The target is the acetolactate synthase small subunit from Terrilactibacillus, possibly one domain of it: MKKVVQLLTNNESSALSRILGVLSKRQCHVESLSVTSDVFNPDFSNVTLVTDLKREEEASLLIKQLDKLIDVVEVKDLTIKGGVARELALVKVASPSDIRSEVISLAEPFRASIINVSRDALTFQLTGKSEKIDAFIELVKPYGIKEVSRTGAVAFIRNDQEDSSAKECSLALN

The binder is a minibinder of 65 residues, and its starting design is: GPKLKSGYFIDFKQISPKEAIELIYDAVKNKKEFILVLKSKEDKSFLDFLARAIEKAYKEINSRQ

Folding the sequences together gives this model.
């Protein structure tokens, strides 16, 4: 099962290497990991981890282990909290001149932007839920995909609350 | 959509491990943001390799005060 975990870490240490060490020791399948500066305090970093785990018990143990790391201030399971998740993809599709207009027409419903044009290929940029990106890739696959690059999901909690009160049952939102 | 002006997008399907390590080192050295895309089941040795490379980068940078 896919888990999205966000960690708040100290910028001045190798917290990331310790996080990777825990993931390695537990043999976690890691889809993506992002490191960004914290918007509110630039001395901290936000690490967003997307991992595929076998069981919920395995996820609970991983989160407890990450929370014990000296340079990790906070660990949140964004999968449980209900989040807004989006992904960016770059997809290079074969499109020689005789089929180029067809490829462009297929991309239009996805609101994909053309960011590069070559003699026999188009590079598309699109954003959205992972399902939308998957559907686009499957649709253009018969024409020949030359390259695909995907960020994996980035996510945060949907509501406007900035603190851990959002982890309460969220019944107050209704 | 916003661009990553001061950061790196590192997809190990498309960049060699050597090139990826250079980008990670530069990101650590220059306090740039980065995203690592691993996409496949990674074994222990690959994750250990990344952890050691990142730790080395932090140690080298911190020793230059």
């Amino acid at each position: 099962m896919k888990k999205v975990v966000q960690l708040l870490t100290n910028n001045e240490s190798s917290a990331l290497s310790r996080i990777l060490g825990v993931l390695s020791k537990r043999q976690c399948h890691v889809e993506s990991l992002s490191v960004t500066s914290d918007v509110f305090n630039p001395d901290f970093s936000n690490v967003t981890l997307v991992t595929d785990l076998k069981r919920e018990e395995e996820a609970s143990l991983l989160i407890k282990q990450l929370d014990k790391l000296i340079d990790v201030v906070e660990v949140k399971d964004l999968t449980i909290k209900g989040g807004v998740a989006r992904e960016l993809a770059l997809v290079k599709v074969a499109s020689p001149s005789d089929i180029r207009s067809e490829v462009i027409s297929l991309a239009e419903p996805f609101r994909a932007s053309i960011i590069n044009v070559s003699r026999d290929a188009l590079t598309f940029q699109l954003t959205g839920k992972s399902e939308k990106i998957d559907a686009f890739i499957e649709l253009v696959k018969p024409y020949g995909i030359k390259e695909v690059s995907r960020t994996g999901a980035v996510a945060f909690i949907r509501n406007d609350q900035e603190d851990s009160s959002a982890k309460e049952c969220s019944l107050a939102l209704n | 959509g916003p661009k990553l002006k001061s950061g790196y997008f590192i997809d190990f399907k498309q960049i060699s491990p050597k090139e990826a390590i250079e980008l990670i080192y530069d990101a650590v050295k220059n306090k740039k943001e980065f995203i690592l895309v691993l996409k496949s089941k990674e074994d222990k040795s690959f994750l250990d390799f990344l952890a050691r490379a990142i730790e080395k980068a932090y140690k080298e940078i911190n020793s230059r005060q």

Every structure and every binding outcome described here is computed; none has been measured.

## Phe9Gln

What happens when Phe9, on the binder's first strand, becomes glutamine in the starting design, the first incumbent?

The variant comes out behind in the prediction, and the incumbent stays. Phe9 packs against Ser149, Arg150 and Thr151 of the target. With Gln9 the model settles on no reliable placement, so there are no new contacts to compare. Losing a large aromatic surface may be part of the cost.

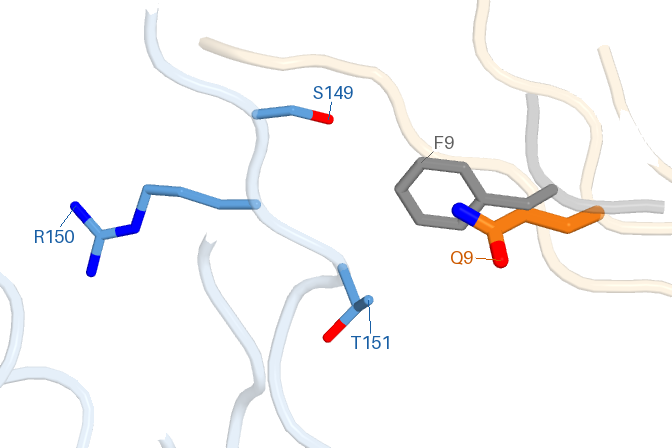
Close-up of Phe9Gln with target residues Ser149, Arg150 and Thr151; the old side chain is gray, the new one orange and the target blue. Each close-up shows one of several predicted models, with close polar atoms joined by dashes; the description keeps to bonds found in a majority of the models.

## Phe34Trp/Leu38Val

Can the second strand take a larger aromatic at position 34 while Leu38, in the loop just after it, is trimmed to valine?

This pair falls behind the incumbent in the prediction and is dropped. Phe34 packs on target Leu16 and Val35 and pairs through its backbone with Val35; Leu38 packs on Val30 and pairs with Glu31. Neither new residue gets a dependable position, so the contacts cannot say which swap matters more.

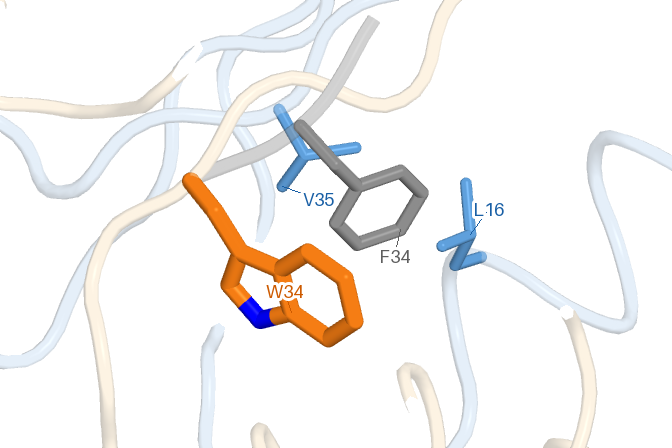
Close-up of Phe34Trp with target residues Leu16 and Val35.

## Ile35Thr/Glu42Asn

What if two positions change character at once, with Ile35 on the second strand becoming threonine and Glu42 in the following loop becoming asparagine?

The variant comes out far ahead in the prediction, and both swaps are carried forward. Ile35 only packs on target Ser34; Thr35 keeps that packing and adds a hydrogen bond to the same serine. Glu42 hardly meets His29, whereas Asn42's side chain hydrogen-bonds to the backbone of Val30. These polar gains plausibly outweigh some lost contacts: Phe9 with Ser149 and Arg150, and Ser40's backbone bond to His29. The two swaps' shares cannot be separated.

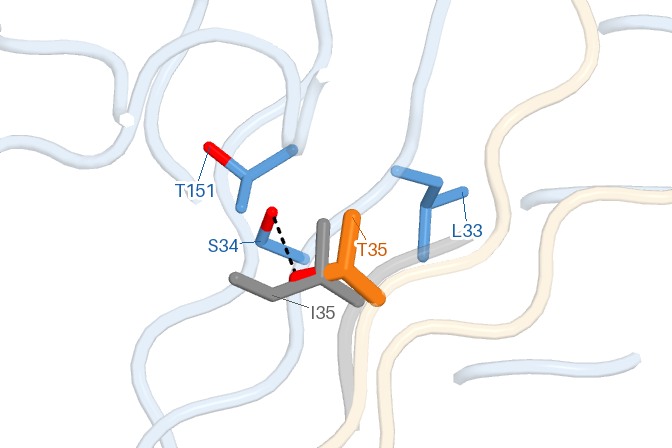
Close-up of Ile35Thr with target residues Leu33, Ser34 and Thr151.

## Phe9Tyr/Gln14Asn/Glu33Asp

How does the new incumbent respond to three modest swaps: a hydroxyl added at position 9, and side chains shortened at 14, in a loop, and 33, on the second strand?

It is beaten: the variant comes out ahead in the prediction, and all three swaps are kept. Asp33 retains what Glu33 had, packing on target Thr36 and a side-chain hydrogen bond to the backbone of Ser37. Tyr9 only grazes Arg150, where Phe9 packed on Thr151, and Asn14 loses Gln14's faint touch on Glu147 and Val148. Elsewhere, Lys39 now packs on Glu31. These contacts do not clearly explain the gain.

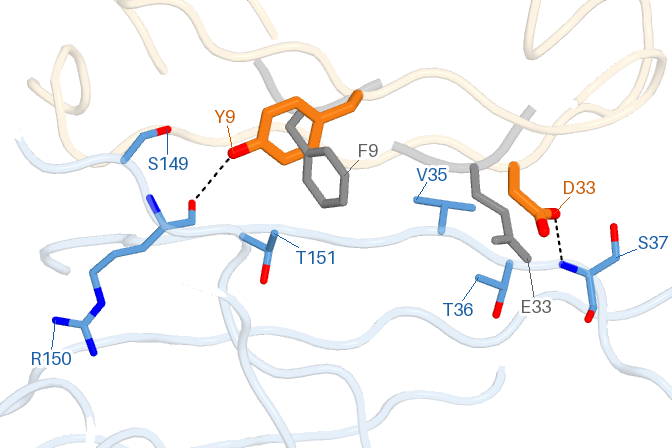
Close-up of Glu33Asp and Phe9Tyr with target residues Val35, Thr36, Ser37, Ser149, Arg150 and Thr151.

## Asp33Pro/Leu38Tyr

Does the second strand tolerate proline at position 33, with tyrosine replacing Leu38 in the loop beyond it?

In the prediction this variant comes out behind, so Asp33 and Leu38 remain. Pro33 still packs on target Thr36 but loses the bond to Ser37's backbone, which a proline side chain cannot make; that may contribute. Tyr38 keeps Leu38's contacts with Val30 and Glu31. Lys39 gains a salt bridge with Asp134 but gives up its backbone pairing with, and packing on, Glu31.

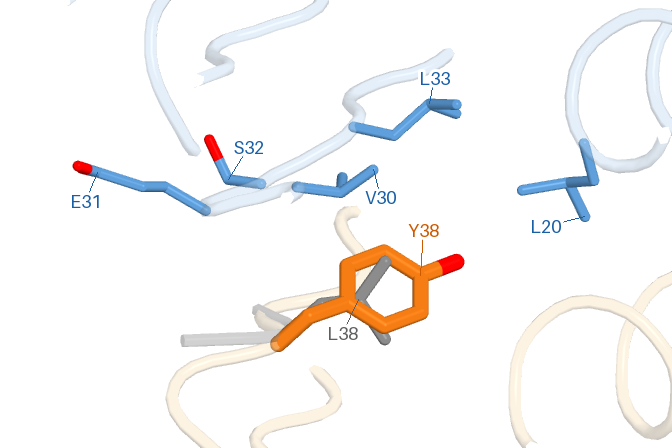
Close-up of Leu38Tyr, the old binder laid onto the new pose, with target residues Leu20, Val30, Glu31, Ser32 and Leu33.

## Thr35Ile/Asn42Glu

What if positions 35 and 42 go back to the isoleucine and glutamate of the starting design, leaving the rest of the incumbent alone?

The result is far behind in the prediction, and Thr35 and Asn42 stay. Ile35 packs on target Ser34 but, being nonpolar, cannot replace threonine's hydrogen bond. Asn42 is bonded to His29 in the incumbent; Glu42 merely brushes Cys28 and Val30. Lys39's packing on Glu31 disappears too. The pair again moves together, so neither swap can be blamed alone.

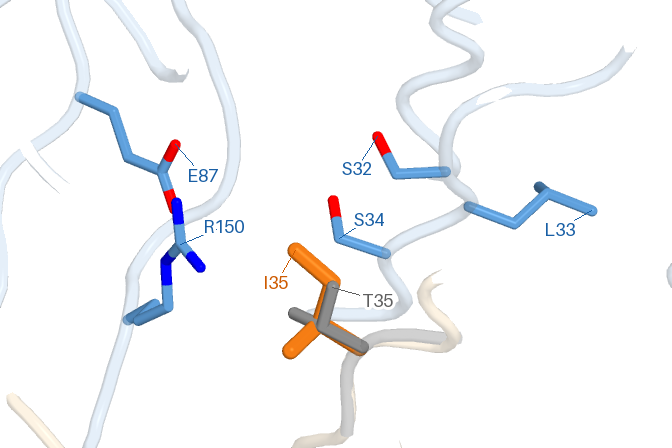
Close-up of Thr35Ile, the old binder laid onto the new pose, with target residues Ser32, Leu33, Ser34, Glu87 and Arg150.

## Leu36Phe

Is there room for an aromatic ring at position 36, in the middle of the second strand?

The prediction puts this single swap far behind, and leucine is retained. Residue 36 pairs with target Leu33 through its backbone both before and after. Lys39 trades its backbone bond with Glu31 for a salt bridge with Asp134. Those contacts do not account for so large a fall; a side chain of different shape may simply suit this spot poorly.

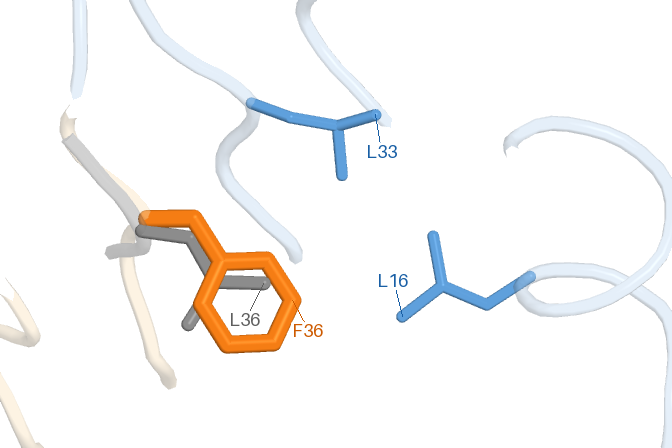
Close-up of Leu36Phe, the old binder laid onto the new pose, with target residues Leu16 and Leu33.

## Thr35Asp/Glu55Arg

Could position 35 carry a negative charge, while Glu55 on the second helix turns positive?

Far behind, says the prediction, and the incumbent is unchanged. Thr35 both packs on and hydrogen-bonds to target Ser34, while Glu55 only skims Ser14 and Ser17. The model finds no trustworthy placement for Asp35 or Arg55, so the contacts offer no explanation and the blame cannot be divided.

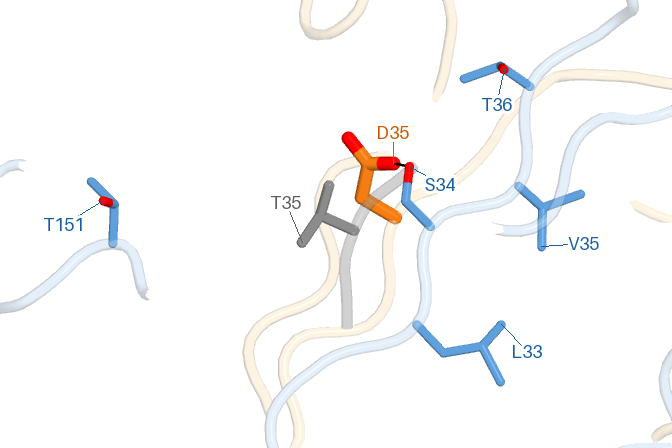
Close-up of Thr35Asp with target residues Leu33, Ser34, Val35, Thr36 and Thr151.

## Phe34Leu/Lys39Glu/Asn62His

What follows from a smaller side chain at 34, a reversed charge at 39 in the loop, and histidine at 62 on the second helix?

The variant comes out behind in the prediction, and none of the three is adopted. Leu34 keeps the backbone pairing with target Val35 but loses phenylalanine's packing on Leu16 and Val35. Glu39 sits close to Glu31, where like charges should repel. His62 loses Asn62's bond to Glu12's backbone. Asn42's new packing on Val30 does not make up the difference, and the swaps' shares stay unknown.

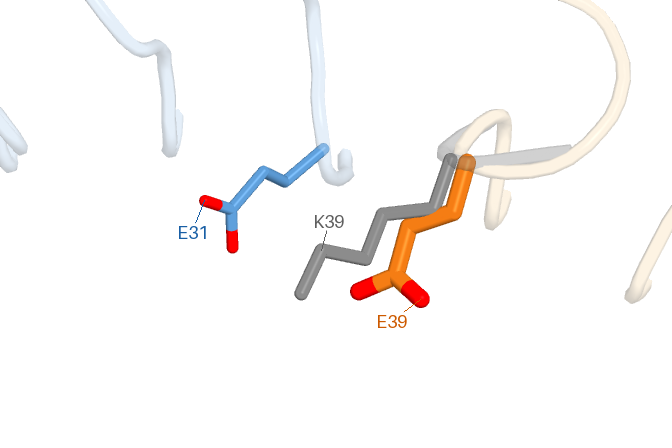
Close-up of Lys39Glu, the old binder laid onto the new pose, with target residue Glu31.

## Tyr9His/Asp33Ala/Asn62Lys

How does the incumbent compare with a variant carrying histidine at 9, alanine at 33 and lysine at 62?

The two come out about level in the prediction, so the incumbent stays. His9 packs on target Arg150 and bonds to its backbone, more than Tyr9's light touch. Ala33 still packs on Thr36 but drops the bond to Ser37, and Lys62 barely reaches Glu12, losing asparagine's bond there. Gains and losses may offset each other.

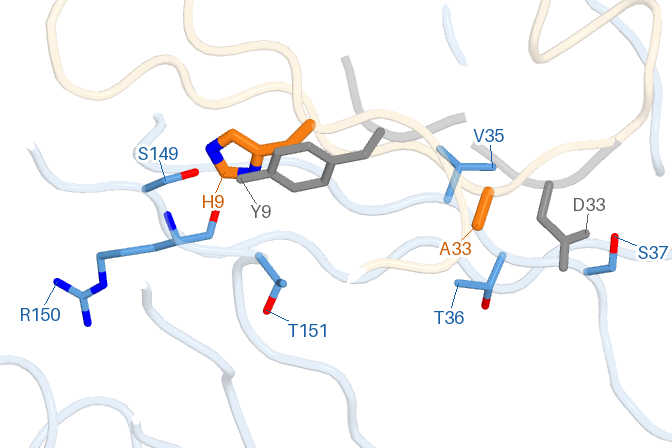
Close-up of Tyr9His and Asp33Ala with target residues Val35, Thr36, Ser37, Ser149, Arg150 and Thr151.

## Asp33Phe/Lys44Gln

What does a large aromatic do at position 33 when Lys44, on the second helix, also becomes glutamine?

It leaves the variant behind in the prediction, and neither swap is kept. Phe33 packs on target Thr36 and Thr151 but lacks aspartate's bond to Ser37's backbone. Gln44 keeps lysine's contacts with Ser24, including the backbone bond, and adds a hydrogen bond to Gln27. Trading a charged, bonded side chain for a nonpolar one may be the cost, though the pair is untested apart.

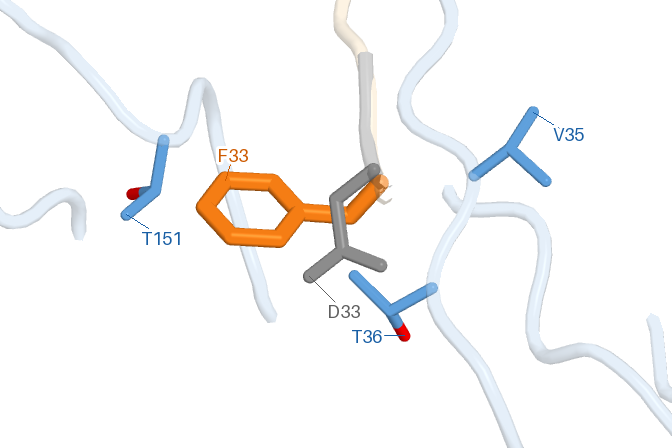
Close-up of Asp33Phe, the old binder laid onto the new pose, with target residues Val35, Thr36 and Thr151.

## Val37Phe/Leu50Phe

Would two phenylalanines, one at position 37 on the second strand and one at 50 on the second helix, serve the interface better?

Far behind is the prediction's answer, and both original residues stay. Yet contact increases: Val37 hardly touches target Glu31 and Ser32, while Phe37 packs on Ser32, Arg150, Thr151 and Gly152. Phe50 only grazes Leu20, as Leu50 did. Lys39 gains a salt bridge with Asp134, Lys44 packs on Gln27, and Ala51 moves from Ser17 to Leu20. The added bulk may cost more than it earns.

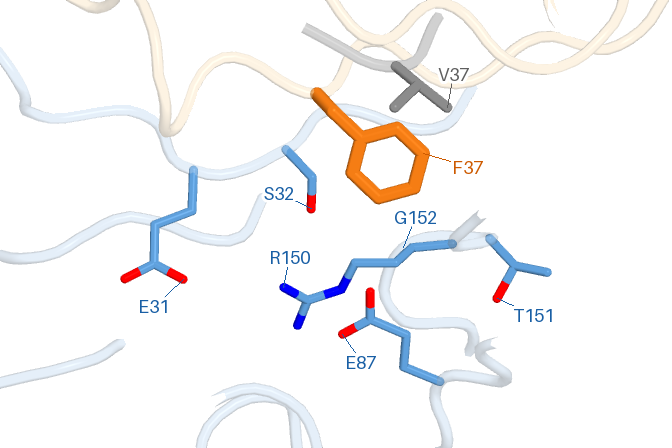
Close-up of Val37Phe with target residues Glu31, Ser32, Glu87, Arg150, Thr151 and Gly152.

## Ile54Leu/Glu55Arg

On the second helix, what do leucine at 54 and arginine at 55 do together?

They come out behind in the prediction, and the incumbent holds. Leu54 keeps isoleucine's packing on target Leu16 and Ser17 and reaches Leu20 as well. Arg55 touches Ser14 and Ser17 as lightly as Glu55 did. Nothing in these contacts explains the drop.

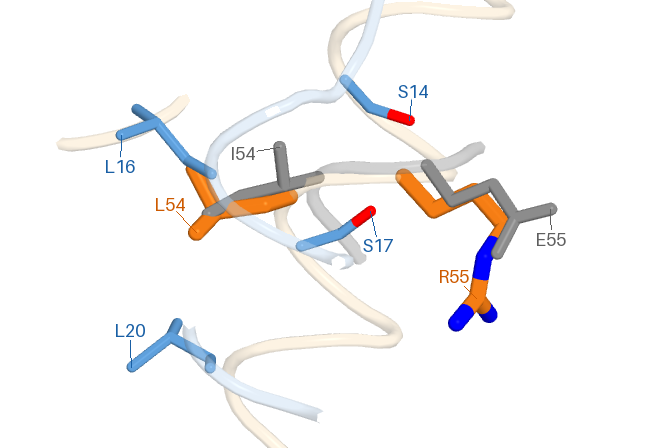
Close-up of Ile54Leu and Glu55Arg with target residues Ser14, Leu16, Ser17 and Leu20.

## Glu55Asp

And if position 55 keeps its negative charge but becomes shorter?

The variant is about level with the incumbent in the prediction and does not replace it. Asp55 forms a hydrogen bond to target Ser14, where Glu55 made only slight contact with Ser14 and Ser17. Lys39 also gains a salt bridge with Asp134. Why these additions bring no predicted advantage is not evident from the contacts.

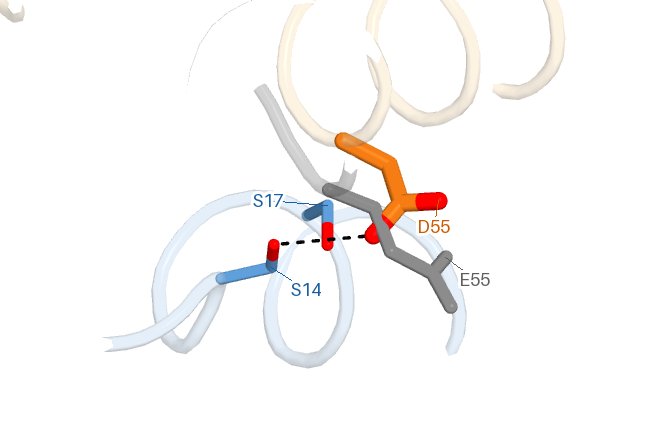
Close-up of Glu55Asp with target residues Ser14 and Ser17.

## Tyr58Asn

What does the second helix lose or gain when Tyr58 becomes asparagine?

On balance it loses: the variant comes out behind in the prediction, and tyrosine stays. Tyr58 packs on target Ser13 and Ser14. Asn58 instead bonds to the backbone of Ser13, and Lys39 picks up a salt bridge with Asp134. With only one swap made, the result belongs to position 58; the smaller side chain probably gives up useful aromatic packing.

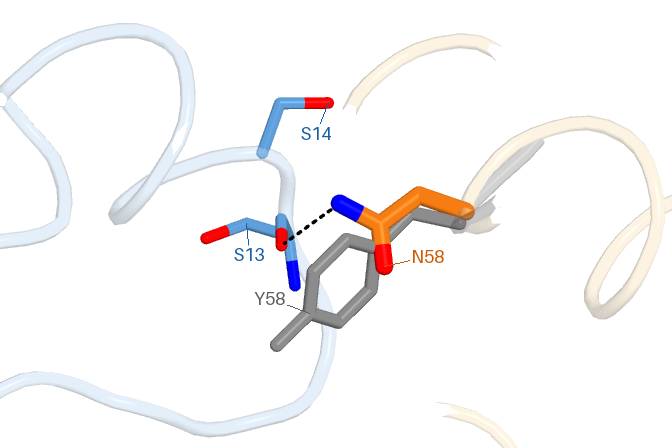
Close-up of Tyr58Asn, the old binder laid onto the new pose, with target residues Ser13 and Ser14.

## Lys13Tyr

Does it matter that Lys13, in a loop, becomes an aromatic residue?

Yes: this variant also comes out behind in the prediction, so lysine remains. Neither Lys13 nor Tyr13 makes a steady contact with the target. Elsewhere, Asn42 gains packing on Val30 while Lys39 loses its backbone bond with Glu31. The reason for the result stays unclear.

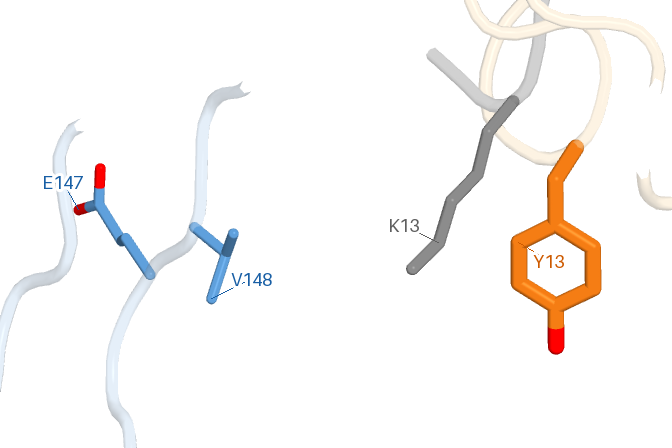
Close-up of Lys13Tyr with target residues Glu147 and Val148.

## Asn42Leu

What is the effect of leucine at position 42, with nothing else altered?

The variant drops far behind in the prediction, and Asn42 is retained. Asn42 hydrogen-bonds to target His29; Leu42, which is nonpolar, cannot, and makes no steady contact. Leu50's new packing on Leu20 does not compensate. This lone swap ties the loss to position 42, most likely through the missing bond.

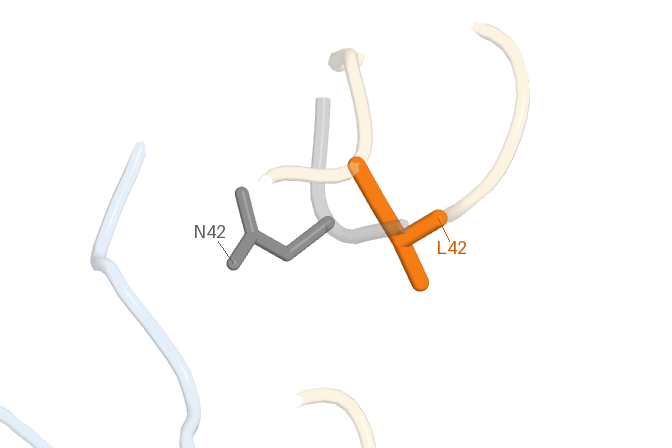
Close-up of Asn42Leu, the old binder laid onto the new pose, with no target residue close enough to be drawn.

## Lys31Gln/Leu36Ile

Can Leu36 become isoleucine, a residue of the same size but different branching, alongside glutamine at loop position 31?

Far behind once more in the prediction, the variant leaves the incumbent in place. Ile36 keeps the backbone pairing with target Leu33, Gln31 grazes Ser37 just as Lys31 did, and Leu47 even gains packing on Val30. The contacts do not show the cause, though a change of shape at 36 may matter.

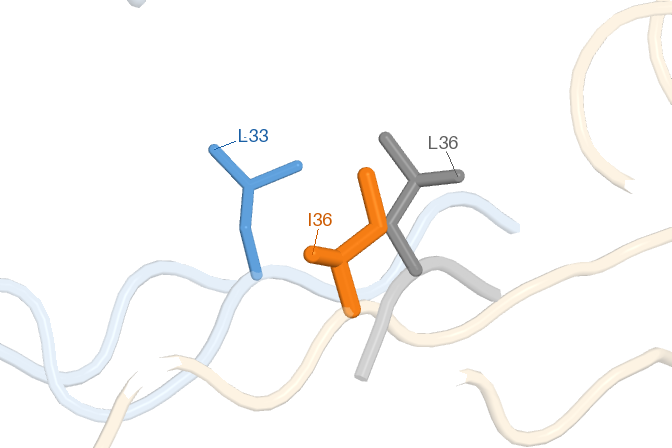
Close-up of Leu36Ile with target residue Leu33.

## Ala57Ile

What changes when Ala57, on the second helix, becomes the larger isoleucine?

The variant comes out ahead in the prediction, and Ile57 joins the incumbent. Neither residue makes a steady contact with the target. The one recorded gain is Lys39's salt bridge with Asp134, but that bridge also appears in variants that fall behind, so it is a weak explanation. The benefit may lie within the binder itself.

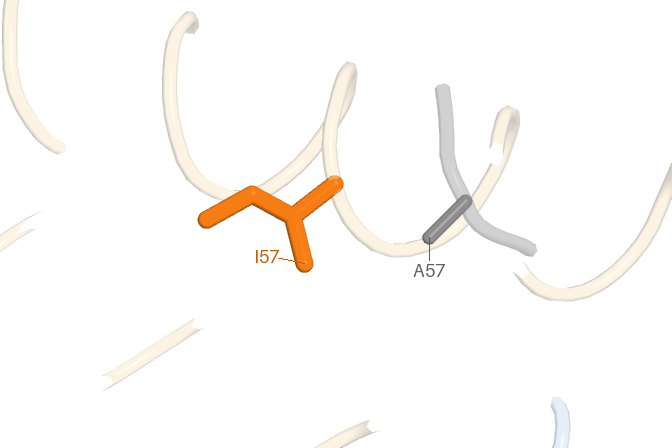
Close-up of Ala57Ile, with no target residue close enough to be drawn.

## The design that remains

The overall best carries Phe9Tyr, Gln14Asn, Glu33Asp, Ile35Thr, Glu42Asn and Ala57Ile, and comes out far ahead of the starting design in the prediction: GPKLKSGYYIDFKNISPKEAIELIYDAVKNKKDFTLVLKSKNDKSFLDFLARAIEKIYKEINSRQ

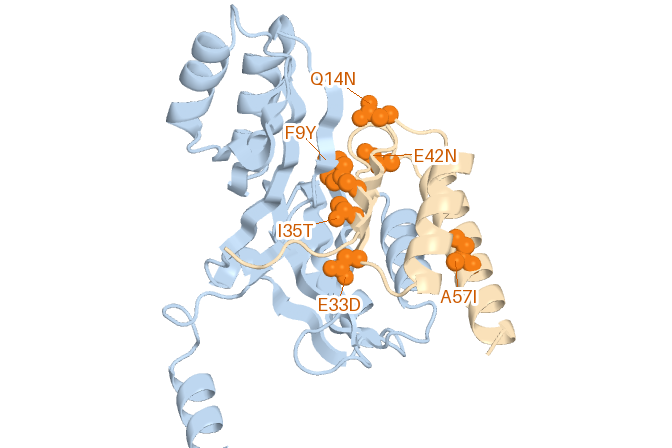
The whole final complex, target pale blue and binder pale orange, with the side chains that differ from the start as orange spheres.

## What this target wants from a binder

Which positions carry the interface? The predictions favor a second strand that pairs with target residues 31 to 35, with Thr35 bonded to Ser34, Leu36 left as leucine, and Phe34 packed on Leu16 and Val35. At 33, a short acid that reaches Ser37's backbone does well; alanine comes out level, but only in company with other swaps.

What belongs around that strand? Asparagine at 42 is strongly favored, as the leucine swap shows on its own. Lys39 suits the acidic Glu31 and Asp134. On the second helix, Tyr58 offers aromatic packing to Ser13 and Ser14, an acid at 55 is acceptable, and Ile57 helps without touching the target. Position 9 favors an aromatic side chain over glutamine.

What should be avoided? The predictions disfavor nonpolar or charged residues at 42, isoleucine or aspartate at 35, and a changed leucine at 36. They also count against the phenylalanine pair at 37 and 50 and, more tentatively, a negative charge at 39, since these swaps were tried only in combination. Extra contact alone is no guide: several variants gain it and still come out behind.